The target is a DUF2958 domain-containing protein from Archaea.

Target sequence: MSRKFCDLSSKDLALLPALTFDHSCIGQEIIFMHLYNKKGMNWYLAEYGPISKRFFGFFENKTDGLTSGQCRYEEILAWAKKGPDWEPLIDESWRPVAAGEIPILVEYIKLMILQPDLT

Starting minibinder: MTRKEKEELAKKTIKDFKEFVKDLEVDELSEEYVFEIDKFATTFNVIQVKIVKNGKKLNPELLKEIVDFANDFMDFMKKFNKYMEEKEKQ

Every structure and outcome here reflects how a predictive model sees the interface, and none comes from an experiment.

## Mutant 1: Phe35

We begin with p.Phe35Tyr, which is expected to be a stronger binder. Phenylalanine, on the binder's second helix, lies against the target's Leu19 and Phe21. Tyrosine meets Thr20 and Phe21 and adds a hydrogen bond to the target's Gln70, while the binder's Val34 loses touch with target Ser52. The likely benefit is a hydroxyl group gained without giving up the aromatic ring. This becomes the working design.

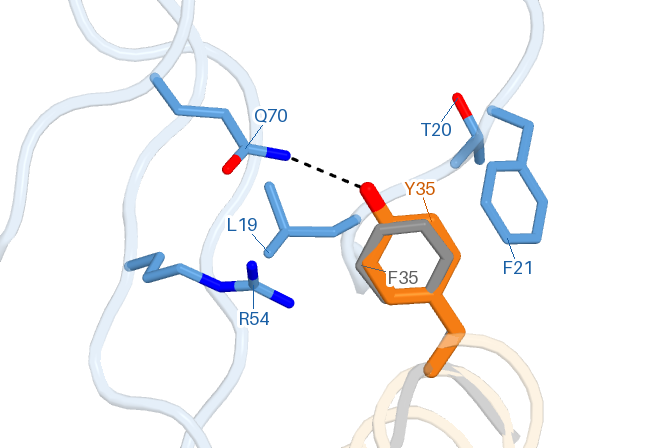
p.Phe35Tyr, with the old side chain in gray, the new one in orange, and target residues including Phe21 and Gln70 in blue. Here and below, any dashes link polar atoms that lie close in one sampled model; the text follows the consensus of the predictions, so the two can differ.

## Mutant 2: Glu32

With p.Glu32Leu, the ranking is essentially unchanged. Neither the charged nor the hydrophobic side chain keeps a steady hold on the target from this spot on the second helix. The binder sits differently, to no advantage, so we keep glutamate.

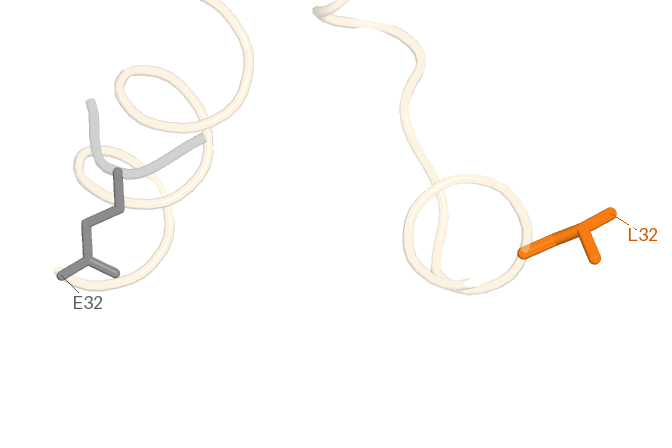
p.Glu32Leu, with the old binder laid onto the new pose and no target residue near enough to draw.

## Mutant 3: Tyr35

Next is p.Tyr35His, and the modelled interaction gets weaker. Histidine still touches the target's Phe21 but loses Thr20 and the hydrogen bond to Gln70. The salt bridge from binder Glu31 to target Arg54 also disappears. The smaller ring probably cannot span the same distance, and tyrosine stays.

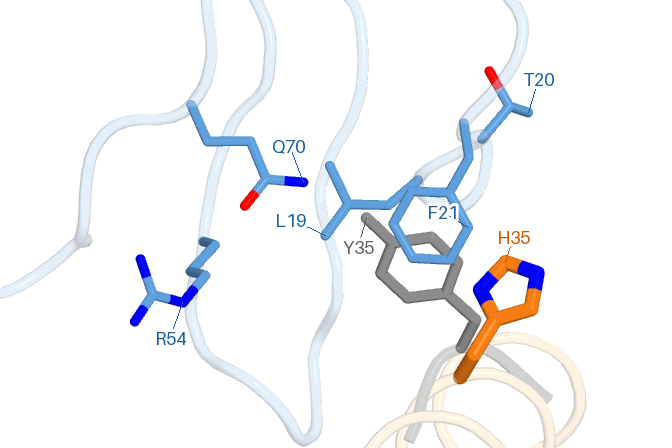
p.Tyr35His beside the target's Thr20, Phe21, Arg54 and Gln70.

## Mutant 4: Tyr35

The swap p.Tyr35Thr ranks far lower. Where tyrosine reached the target's Thr20, Phe21 and Gln70, we now have no reliable placement of the binder to inspect. Threonine has a hydroxyl too, but on a short, branched side chain that presumably cannot stand in for the ring. We set it aside.

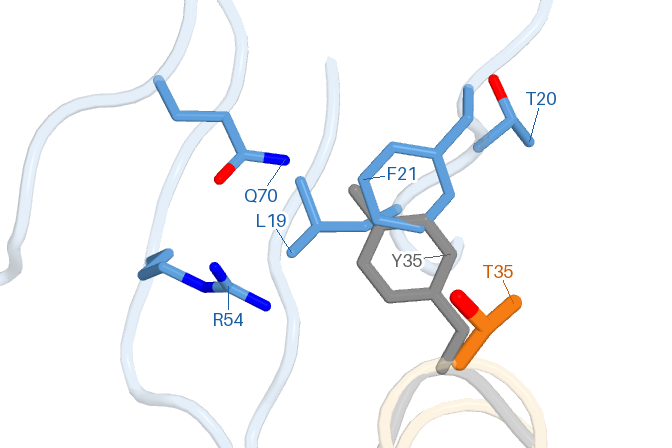
p.Tyr35Thr with the target's Thr20, Phe21 and Gln70.

## Mutant 5: Glu32

Trying p.Glu32Met leaves the predicted binding about where it was. As with leucine, the binder shifts its pose, yet this residue finds no lasting partner on the target. The working design keeps Glu32.

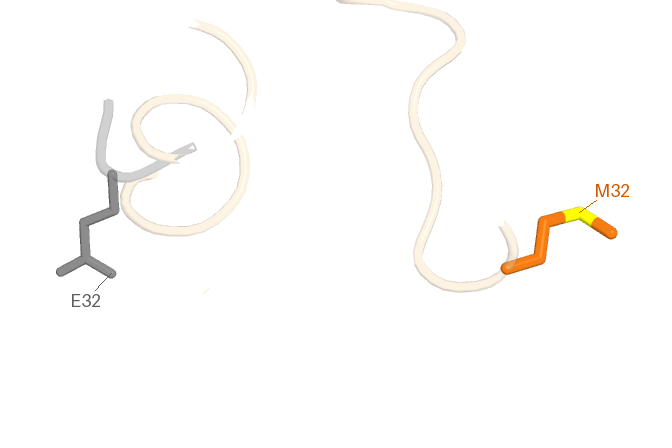
p.Glu32Met, with the old binder superimposed on the new pose and no target residue in drawing range.

## Mutant 6: Val46

For p.Val46Arg, the modelled interaction gets stronger. Valine, further along the second helix, only grazes the target's Ala14. Arginine hydrogen-bonds to the backbone of both Ala14 and Leu15. These target residues end a helix, where carbonyl oxygens are often left exposed, so a long hydrogen-bond donor plausibly suits the spot. Arg46 joins Tyr35 in the working design.

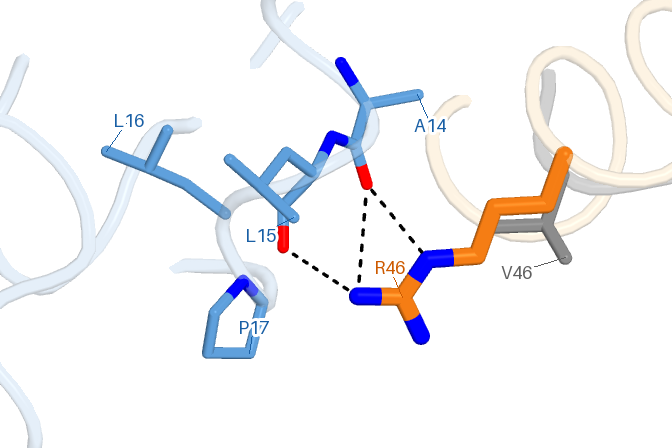
p.Val46Arg next to the target's Ala14, Leu15, Leu16 and Pro17.

## Mutant 7: Glu8

The charge reversal p.Glu8Lys ranks about the same. This position on the binder's first helix has no sustained contact with the target under either charge, and the swap is not kept.

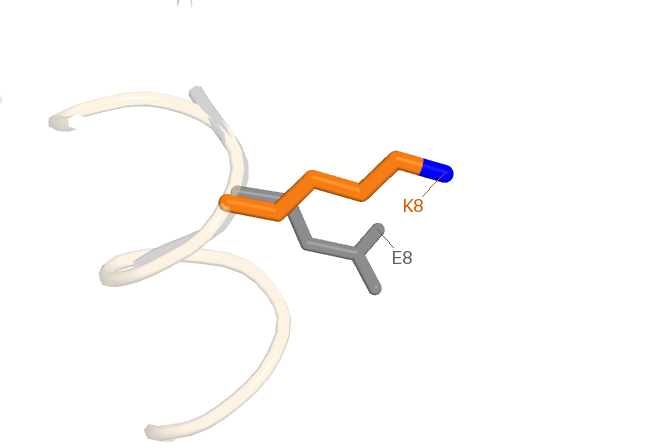
p.Glu8Lys, with no target residue close enough to show.

## Mutant 8: Asp23

With p.Asp23Asn, expected binding hardly moves. The swap removes a negative charge from the first helix while preserving the side chain's shape, but neither version engages the target consistently. Aspartate remains.

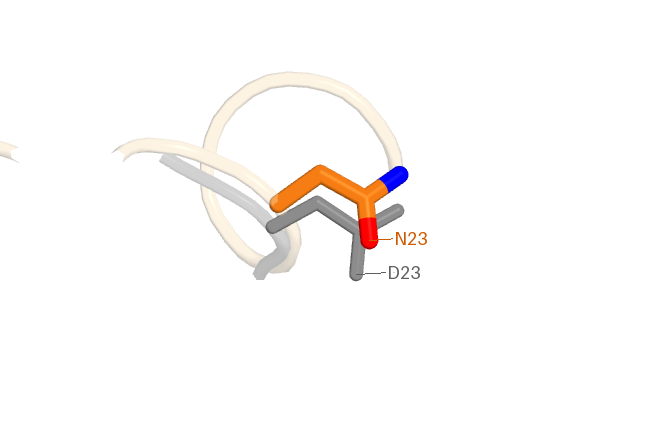
p.Asp23Asn, too far from the target for any of its residues to appear.

## Mutant 9: Asp38

Now p.Asp38Gly, which is expected to be a much weaker binder. Aspartate, on the second helix, nestles against the target's Gly49, Pro50 and Ile51. It hydrogen-bonds to the backbone of Ile51 and Ser52, and to the Ser52 side chain. With glycine, the model cannot place the binder with confidence. Losing the carboxylate probably removes an anchor on this loop, and glycine may also loosen the helix. We retain Asp38.

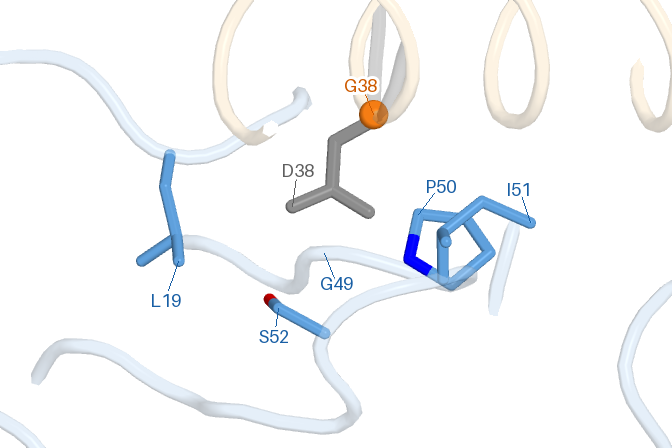
p.Asp38Gly laid onto the earlier design's pose, with the target's Gly49, Pro50, Ile51 and Ser52.

## Mutant 10: Tyr35

Under p.Tyr35Asn, the modelled interaction gets much weaker. In the current working design, tyrosine covers the target's Leu19, Thr20 and Phe21 and bonds to Gln70. Asparagine keeps only Phe21 and makes a hydrogen bond to target Arg54 instead, while binder Val34 regains target Ser52. These new contacts apparently cannot make up for the ring and its reach, so the swap is dropped.

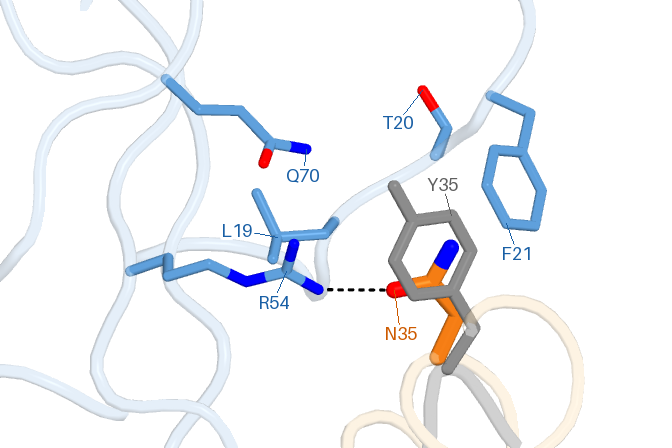
p.Tyr35Asn among the target's Leu19, Thr20, Phe21, Arg54 and Gln70.

## Mutant 11: Gln48

The mutant p.Gln48Asp ranks higher. Both side chains, on the second helix, merely brush the target's Lys11, so the contacts do not explain the gain. A negative charge near that lysine could offer some attraction, but no salt bridge is seen. We carry Asp48 forward.

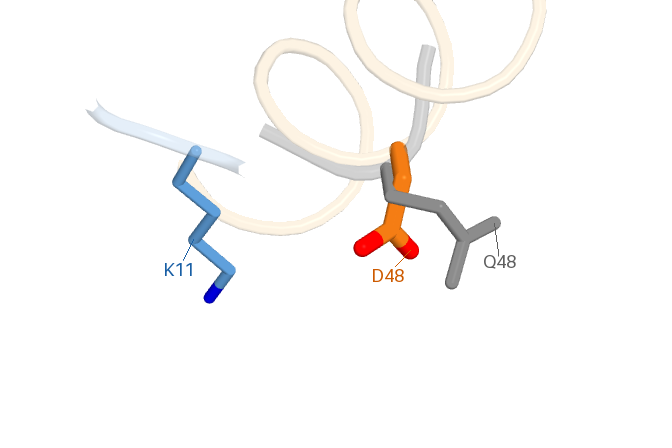
p.Gln48Asp near the target's Lys11.

## Mutant 12: Tyr35

With p.Tyr35Ala, we have what is expected to be a weaker binder. Alanine touches the target's Phe21 but gives up Leu19, Thr20 and Gln70, although binder Asp48 now rests against target Lys11. The drop is smaller than with threonine or asparagine, so size alone cannot explain this position. Alanine's greater tendency to form helices may soften the loss. Tyr35 stays.

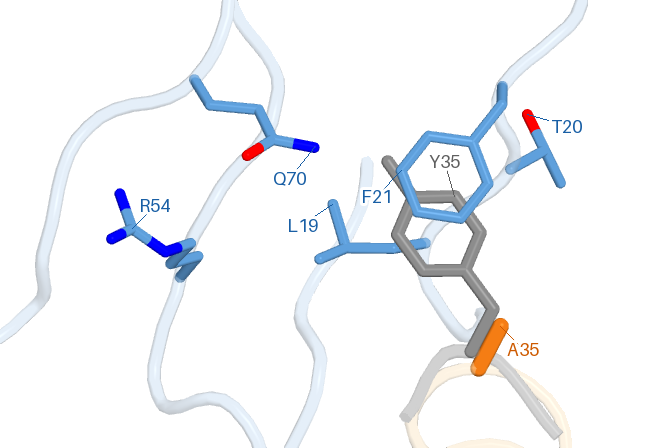
p.Tyr35Ala facing the target's Leu19, Thr20, Phe21 and Gln70.

## Mutant 13: Glu25

The swap p.Glu25Pro makes no real difference to the ranking. It lies in the loop after the binder's first helix, where neither residue holds onto the target. Elsewhere, binder Arg46 settles against target Ala14, binder Tyr35 leaves target Thr20, and the salt bridge from binder Glu31 to target Arg54 is lost. This suggests that the bridge is not essential. We keep Glu25.

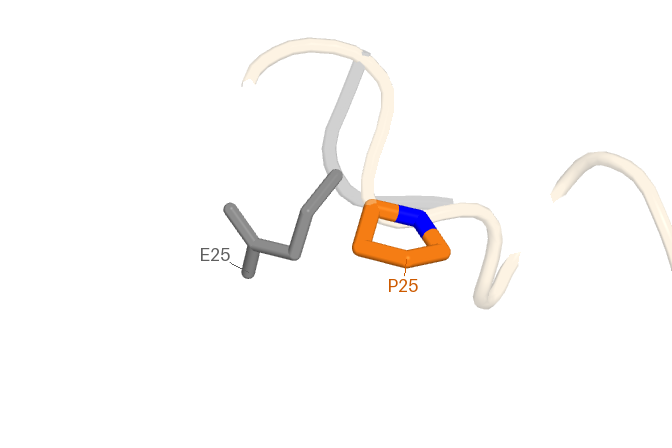
p.Glu25Pro, with no target residue nearby to draw.

## Mutant 14: Thr42

For p.Thr42Phe, the ranking is far lower. Threonine, on the second helix, lightly touches the target's Leu16, Ala18, Tyr48 and Pro50. With phenylalanine, the binder adopts another pose and the ring makes no stable contact. Those light touches may mark a tight space with no room for a bulky group. Threonine is retained.

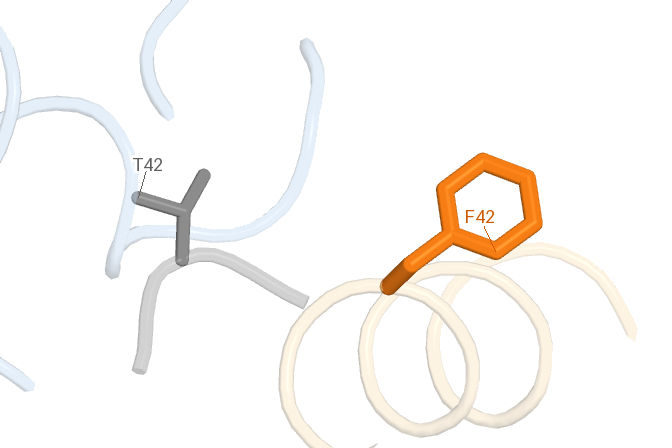
p.Thr42Phe, with the old binder laid onto the new pose and no target residue close enough to draw.

## Mutant 15: Glu8

We revisit p.Glu8Lys, now with Asp48 present, and predicted binding again holds level. Neither side chain finds a regular partner on the target, and glutamate stays.

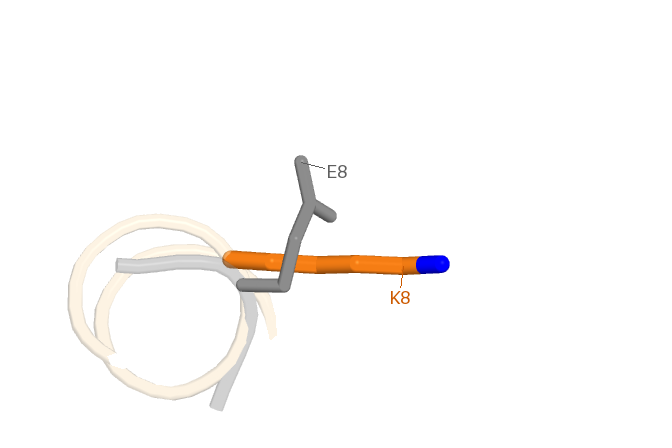
p.Glu8Lys in the updated binder, with no target residue within drawing distance.

## Mutant 16: Met84

With p.Met84Leu, the modelled interaction is much as before. One hydrophobic residue replaces another on the binder's third helix, and neither maintains contact with the target. We leave methionine in place.

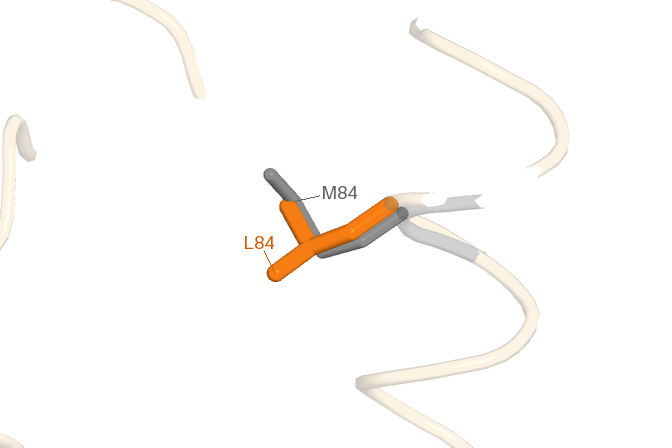
p.Met84Leu, with no target residue near enough to include.

## Mutant 17: Val52

The mutant p.Val52Tyr ranks on a par with the working design. Valine, on the second helix, only skims the target's Lys11, and the larger tyrosine does no more. The extra surface seems to go unused, so we keep valine.

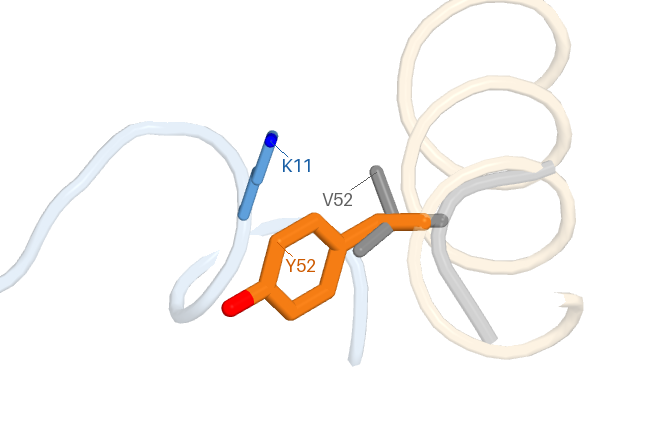
p.Val52Tyr alongside the target's Lys11.

## The resulting design

The best design overall is p.Phe35Tyr/p.Val46Arg/p.Gln48Asp. It is expected to be a much stronger binder than the starting sequence, and its interface is predicted with confidence.

Final sequence: MTRKEKEELAKKTIKDFKEFVKDLEVDELSEEYVYEIDKFATTFNRIDVKIVKNGKKLNPELLKEIVDFANDFMDFMKKFNKYMEEKEKQ

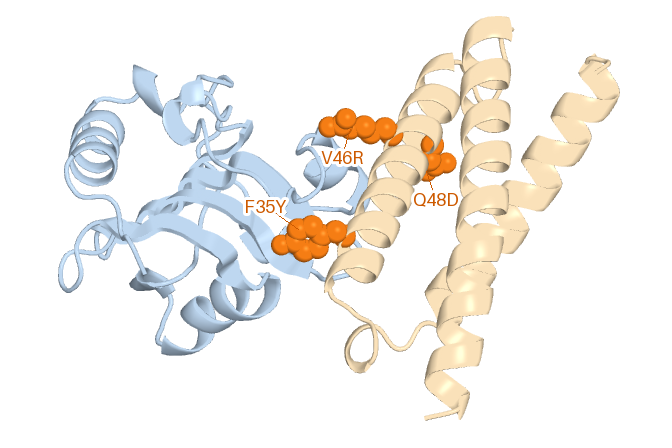
The whole final complex, with the target in pale blue, the binder in pale orange and the side chains that differ from the start as orange spheres.

## What this target wants

The predictions favor a binder that lays its second helix across two target loops. At binder position 38, they favor aspartate, hydrogen-bonded to the target's Ile51 and Ser52. At 35, they prefer tyrosine, whose ring covers the target's Leu19 to Phe21 and whose hydroxyl can reach Gln70. Toward the end of the target's neighbouring helix, they favor arginine at binder position 46 for the backbone of Ala14 and Leu15, and, for less clear reasons, aspartate at 48 near target Lys11.

Around these, the binder's hydrophobic Val21, Ile37 and Ala41 gather at target Ile51, while binder Lys39 meets target Ala18 and binder Val49 meets target Lys11. None of these was varied, so their best side chains remain open.

The predictions argue against glycine at binder position 38, a bulky ring in place of Thr42, and smaller residues at 35, especially threonine or asparagine. They show little to gain from the swaps tried at 8, 23, 25, 32, 52 and 84, where the binder has little or no contact with the target.